The binder covered a largely helical surface of a HEPN domain-containing protein from Burkholderiales, where a patch of small and aliphatic side chains lay among lysines and arginines. It was a 93-residue minibinder that approached this surface with its third and fourth helices and the acidic loop between them. All structures and effects on binding described here came from prediction, and none from a laboratory test.

Target sequence: MKTRFIRVAERSIDAGDAALSAGTHEKASFLAYHAFESSGSALGVHVGLDMGKTVTHPTKIKRFQHAAKQVGLGKTVALLAVRLAPMRNRFLYPEELADGTILSPEDQITPAKAEQLLKEVRHLVKSVRTKL

Starting binder sequence: MSMIEFVKMVLEKLKGAEKDLGMKPEQVKVLQKAARKRLEILEEFEDEEEEDEEGETEEEKREPFYFYLLDQVDNKFGVSEEKKEKILKLFQN

Predicted starting complex, target first:
Amino acid sequence: MKTRFIRVAERSIDAGDAALSAGTHEKASFLAYHAFESSGSALGVHVGLDMGKTVTHPTKIKRFQHAAKQVGLGKTVALLAVRLAPMRNRFLYPEELADGTILSPEDQITPAKAEQLLKEVRHLVKSVRTKL
Amino acid sequence: MSMIEFVKMVLEKLKGAEKDLGMKPEQVKVLQKAARKRLEILEEFEDEEEEDEEGETEEEKREPFYFYLLDQVDNKFGVSEEKKEKILKLFQN
Repeated sequence: MKTRFIRVAERSIDAGDAALSAGTHEKASFLAYHAFESSGSALGVHVGLDMGKTVTHPTKIKRFQHAAKQVGLGKTVALLAVRLAPMRNRFLYPEELADGTILSPEDQITPAKAEQLLKEVRHLVKSVRTKL
Repeated sequence: MSMIEFVKMVLEKLKGAEKDLGMKPEQVKVLQKAARKRLEILEEFEDEEEEDEEGETEEEKREPFYFYLLDQVDNKFGVSEEKKEKILKLFQN
């Protein structure tokens, strides 16, 4: 299972690069998030944690951080987790603010931010693969 | 200058920065909270090896931190691109 999860993460990064080139930068950002979560599933399985379909997204991120500590990736995963965990829904769903303003995902995510997220998560995915 | 030293410097520059940035105290507190959280993580994992990319400049190493800080305040208060640039200029001096 761990080699399948890391392959999913790698393919999500490749898809993110294509989405960025197509100008769909919020989709590129979500694919970076998905690669982060899938690499976490690979590492979690590697260290013996349950990363199955019934595990919630916040719990998967917490378990990724726990697994990352065991292999010397604790800093990288912790820094990305505090950034990515609160952004998942913003990549996917319109949001109504208290004053009635509607924020669409493509308005909240710039191409520069999407590119930077992909760069960081691609590096993490490579690092996770070396630990499996 | 290490990232730990850099983040500590950012915290010093944020002290009383409300007037200089044209920001409300609660907005500056969000920046301070984000910087403190970053510092806490960096210090917790100080013993881990750095995985720097070859040829990466100091500003490139700082970009993830800048995006993190700006995201935290922008997500909560909706901060203009002009204000984001003003915030970054504070840290680059």

Each variant was made from the working design, meaning the best binder so far, and was compared with it. Mutations were always in the binder.

Phe67 to Leu presumably made the binder far inferior to the starting design in binding the target. In helix 4, the phenyl ring had touched target Arg83, Ala112, Lys113 and Gln116, whereas the smaller leucine reached only Lys113. Binder Asp71 also lost its salt bridge to target Arg83, suggesting that the ring had supported its neighbours.

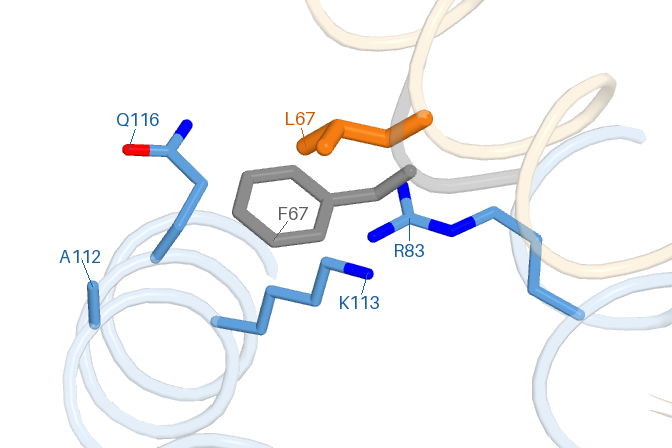
Phe67 to Leu beside target Arg83, Ala112, Lys113 and Gln116, with the old side chain gray, the new one orange and target residues blue. Dashes in these pictures mark polar contacts in a single prediction; some don't hold up in repeat predictions, and the text doesn't count them.

With Glu48 to Asp and Glu51 to Asp together, predicted binding was greatly weakened. In the loop, Glu48 had hydrogen-bonded to the backbone of target Gly74 and Lys75, and Glu51 to target His123 and Ser127. Both aspartates, each a carbon shorter, only grazed the target.

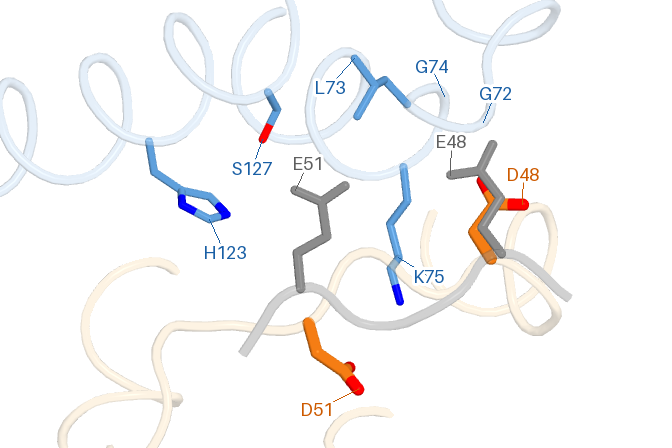
Glu48 to Asp and Glu51 to Asp near target Gly74, Lys75, His123 and Ser127.

Against the working design, Glu51 to Asp alone won on predicted affinity and was carried forward. Aspartate kept the hydrogen bonds to target His123 and Ser127 and settled against His123 and Leu73, perhaps because its shorter reach drew the loop closer. This implicated position 48 in the preceding loss.

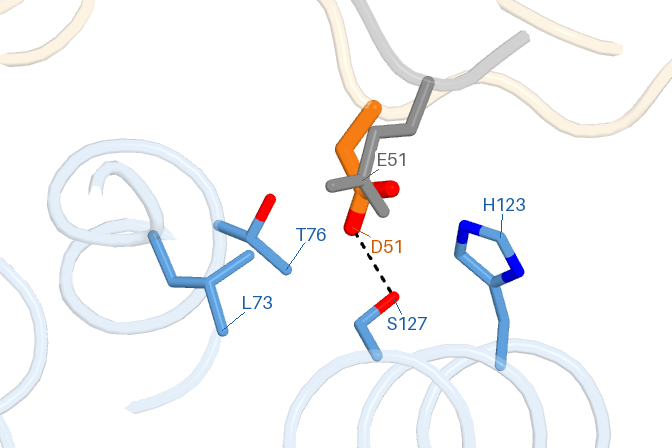
Glu51 to Asp with target Leu73, Thr76, His123 and Ser127.

Pairing Ile41 to Tyr with Asp71 to Met sent computed affinity sharply down, and no reliable bound arrangement emerged. Ile41, in helix 3, had nestled among target Ala78, Leu79 and Val82, while Asp71 had formed salt bridges with target Arg83 and Lys113. Crowding, lost charge pairing or both could have been responsible.

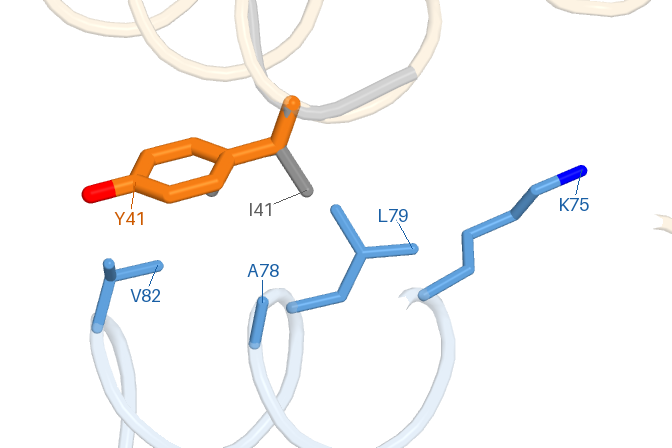
Ile41 to Tyr, laid onto the earlier pose, with target Ala78, Leu79 and Val82.

The Asn75 to Met variant was expected to bind about as well as the working design, and was not kept. At this helix 4 position, methionine gave up a side-chain hydrogen bond to target Arg90 but still lay against it and kept the backbone bond. The polar side chain seemed dispensable.

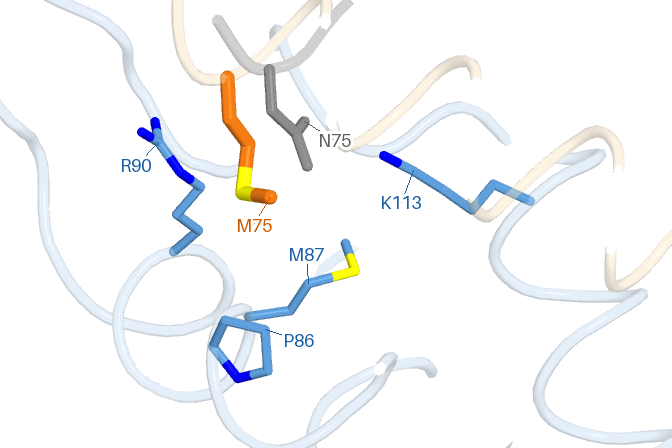
Asn75 to Met near target Pro86, Met87 and Arg90.

Glu48 to Tyr presumably left the binder much poorer at binding, and its placement became uncertain. A carboxylate suits the exposed backbone amides at the start of a helix, as at target Gly74 and Lys75. A bulky, neutral ring probably could not take over that role.

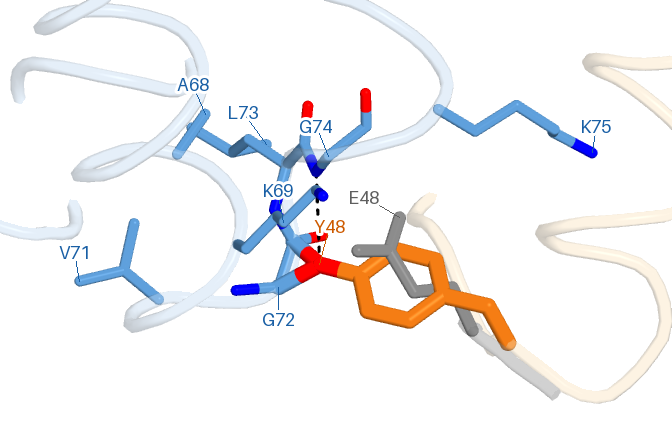
Glu48 to Tyr near target Gly72, Leu73, Gly74 and Lys75.

For Arg38 to Lys combined with Asp51 to Glu, the prediction was much weaker binding. Lysine, in helix 3, touched target Leu79 as arginine had. The restored glutamate held on to target Ser127 but lost Leu73 and His123. That agreed with the earlier preference for aspartate, although either mutation could have contributed.

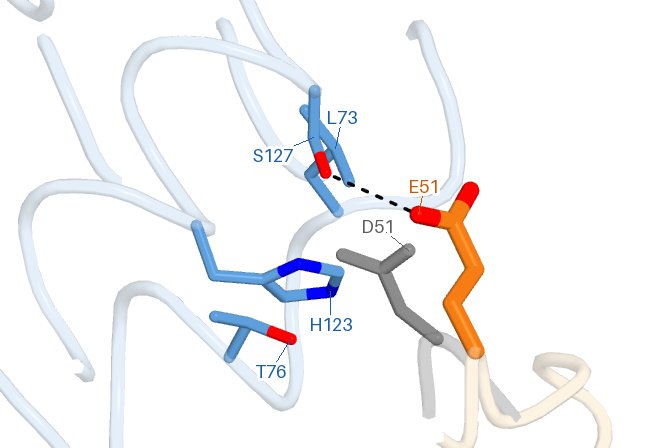
Asp51 to Glu with target Leu73, His123 and Ser127.

Ile41 to Gln with Leu42 to Asn lost heavily on predicted affinity, leaving no dependable model of the complex. The original pair had covered target Ala78, Leu79, Val82 and Lys75. Amides are costly to bury without hydrogen-bond partners, which probably made them unsuitable for this greasy patch.

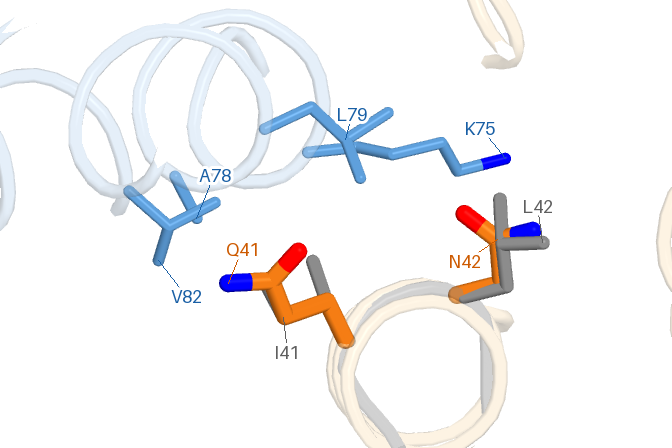
Ile41 to Gln and Leu42 to Asn, laid onto the earlier pose, with target Lys75, Ala78, Leu79 and Val82.

Computed affinity fell steeply with Phe45 to Ile, and the binder could not be placed with confidence. The helix 3 ring had rested against target Lys69, Gly74 and Lys75. Glycine leaves room for a flat ring to approach the backbone, a fit that branched isoleucine apparently could not reproduce despite being hydrophobic.

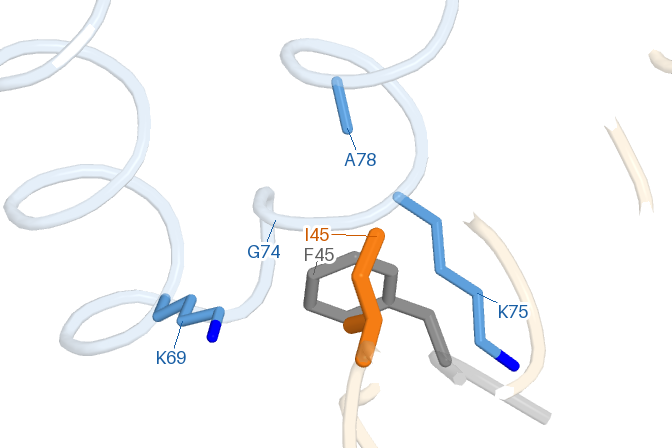
Phe45 to Ile with target Lys69, Gly74, Lys75 and Ala78.

The Arg38 to His variant was expected to bind about as tightly as the working design, which stayed in place. Histidine, usually neutral, preserved the contact with target Leu79, so a full positive charge seemed unnecessary here.

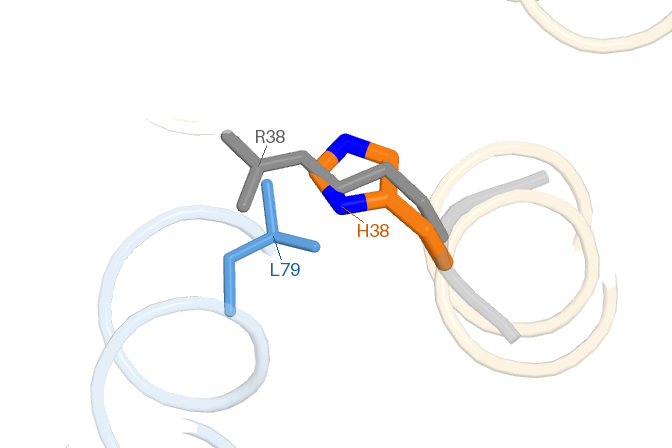
Arg38 to His beside target Leu79.

Glu53 to Ile presumably made a superior binder, and this became the working design. The loop glutamate had touched only target His123, while isoleucine also reached Lys119, whose long hydrocarbon stem can suit a nonpolar partner. Binder Glu56 gained a salt bridge to the same lysine, so both stem and charge may have contributed.

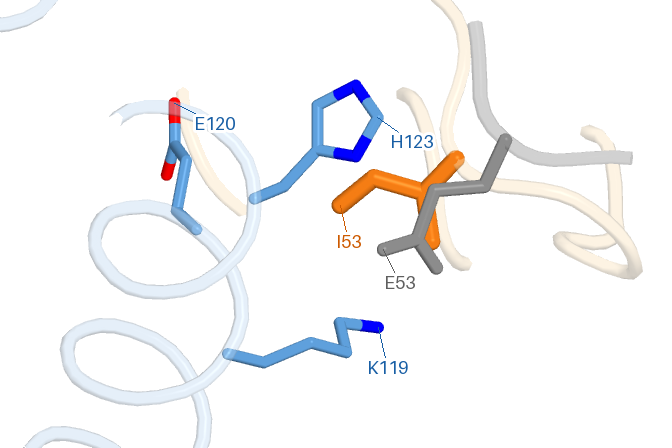
Glu53 to Ile with target Lys119, Glu120 and His123.

With Asn75 to Leu, predicted binding was essentially unchanged, and asparagine stayed. By now it merely lay against target Arg90. Leucine added target Pro86 and Met87, but the wider nonpolar contact brought no evident benefit.

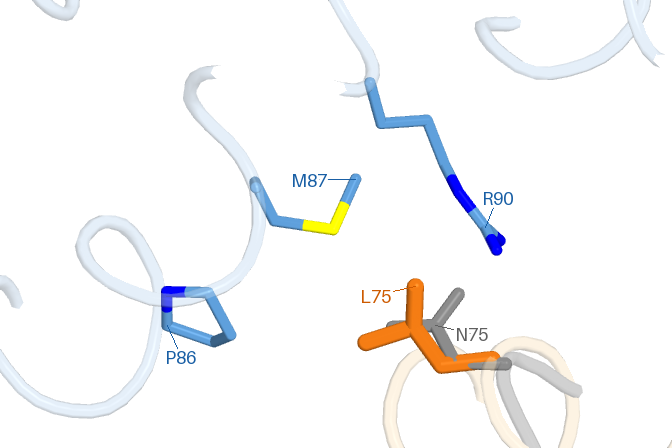
Asn75 to Leu with target Pro86, Met87 and Arg90.

Asn75 to Met, retried on this newer working design, tied on predicted affinity and was set aside. Methionine touched the same three target residues as leucine, reinforcing the impression of a tolerant position.

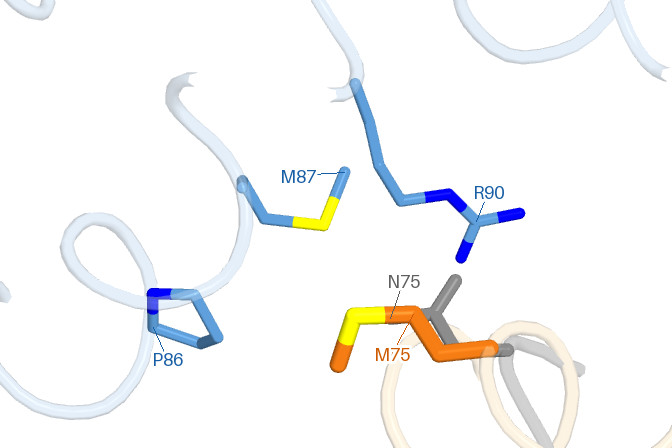
Asn75 to Met beside target Pro86, Met87 and Arg90.

Phe45 to Lys drove computed affinity far down, with no trustworthy bound structure. It removed the flat ring and put a positive charge where target Lys69 and Lys75 would be its neighbours, so repulsion may have compounded a poor fit.

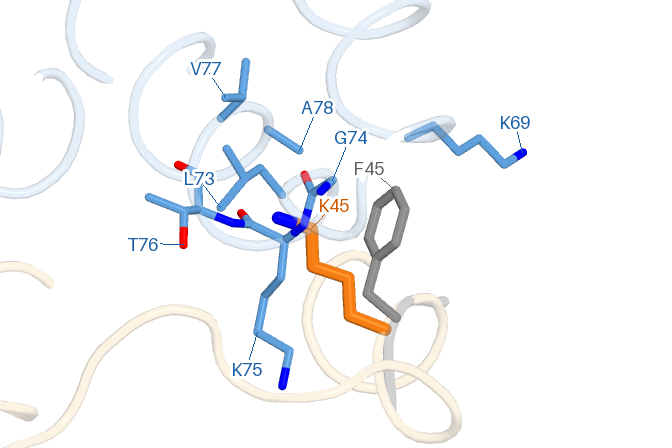
Phe45 to Lys, laid onto the earlier pose, with target Lys69, Gly74 and Lys75.

The Arg38 to Lys variant was expected to bind less tightly than the working design. Contact with target Leu79 persisted and did not explain the difference. Elsewhere, binder Asn75 left target Arg90, and binder Lys84 came near the like-charged target Lys113.

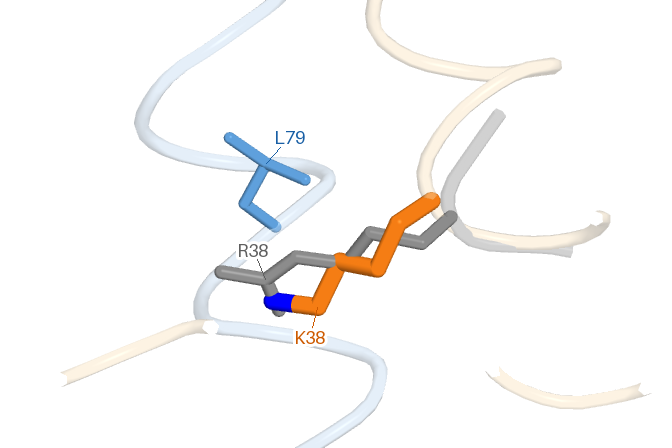
Arg38 to Lys beside target Leu79.

Lys19 to Glu together with Arg38 to Trp presumably left binding on par with the working design, and neither was adopted. Position 19, in helix 2, made no lasting target contact with either residue. The broad indole spread from target Leu79 onto Val82 and Arg83, but binder Asp71 lost its salt bridge to target Lys113, possibly offsetting the gain.

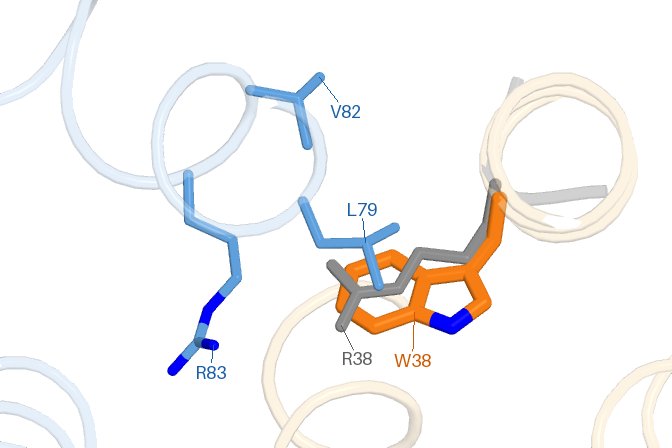
Arg38 to Trp with target Leu79, Val82 and Arg83.

For Arg38 to Trp combined with Phe67 to Leu, predicted binding improved, and both were carried forward. Tryptophan again covered target Leu79, Val82 and Arg83. Leucine released Arg83 but kept target Lys113 and Gln116, and binder Glu63 also reached Gln116. One reading was that tryptophan took over Arg83, making the previously harmful leucine acceptable. Neither mutation was tested alone on this working design, so the credit belonged to the pair.

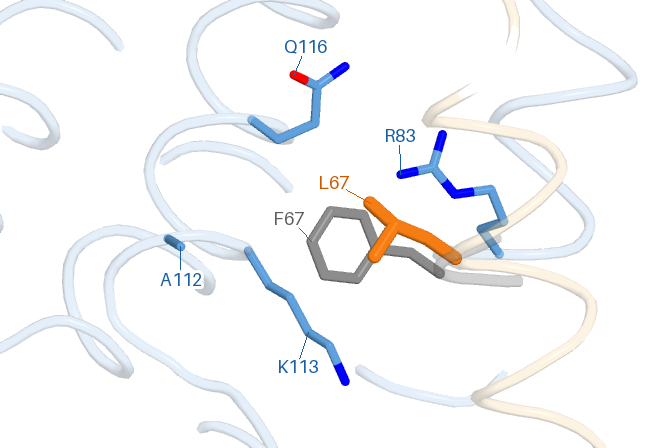
Phe67 to Leu with target Arg83, Ala112, Lys113 and Gln116.

Against this new working design, Phe45 to Gln lost by a wide margin on predicted affinity. Glutamine touched the same target residues and even hydrogen-bonded to the backbone of Lys75, yet binder Glu56 and Asp71 lost their salt bridges. As with isoleucine and lysine, the missing aromatic face was the likely cause.

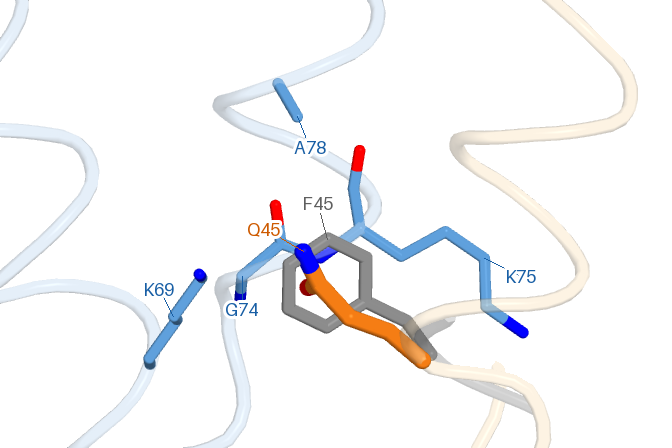
Phe45 to Gln with target Lys69, Gly74 and Lys75.

Computed affinity dropped sharply with Tyr68 to Lys. In helix 4, lysine still met target Val82 and Arg83 and added a hydrogen bond to the Val82 backbone, but binder Ile41 lost contact with that valine. A slender cation beside an arginine was probably a poor replacement for a broad ring.

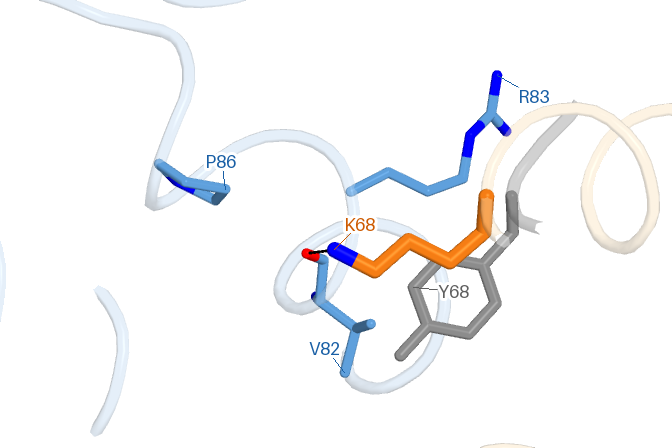
Tyr68 to Lys with target Val82, Arg83 and Pro86.

The best design overall therefore carried Arg38 to Trp, Glu51 to Asp, Glu53 to Ile and Phe67 to Leu. It was predicted to bind far better than the start, with a confidently modelled interface.

Final binder sequence: MSMIEFVKMVLEKLKGAEKDLGMKPEQVKVLQKAARKWLEILEEFEDEEEDDIEGETEEEKREPFYLYLLDQVDNKFGVSEEKKEKILKLFQN

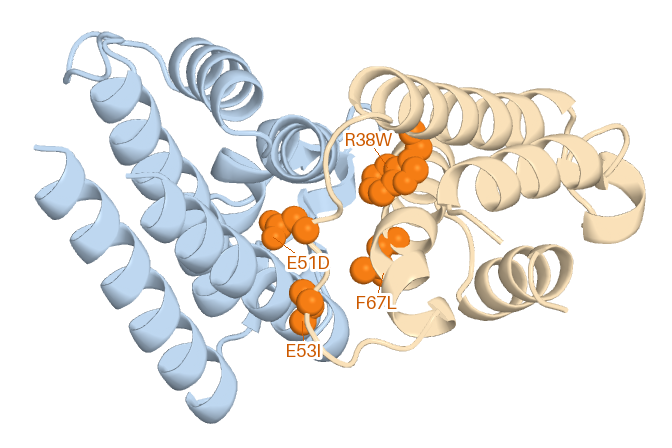
The final complex, with the target pale blue, the binder pale orange and side chains that differ from the start as orange spheres.

For this target, the predictions favored a nonpolar centre with acidic residues around it. Binder Phe45 supplied a flat ring over target Gly74 and its flanking lysines, Ile41 and Leu42 covered the adjoining aliphatic patch, and Tyr68 lay over target Val82 and Arg83. In the binder's loop, the preferred residues were a long acid at 48 for the target backbone, a short acid at 51 for target His123 and Ser127, and isoleucine at 53 beside target Lys119. Binder Glu44, Glu50, Glu56 and Asp71 paired with target lysines, though none was changed in isolation. Leucine at binder position 67 was favored only in company with Trp38, while position 75 accepted polar and nonpolar side chains alike.

The predictions argued against losing the rings at binder positions 45 and 68, shortening or enlarging Glu48, making positions 41 and 42 polar together, and putting lysine at 38, 45 or 68 against this already basic surface. An added hydrogen bond did not make up for a lost ring.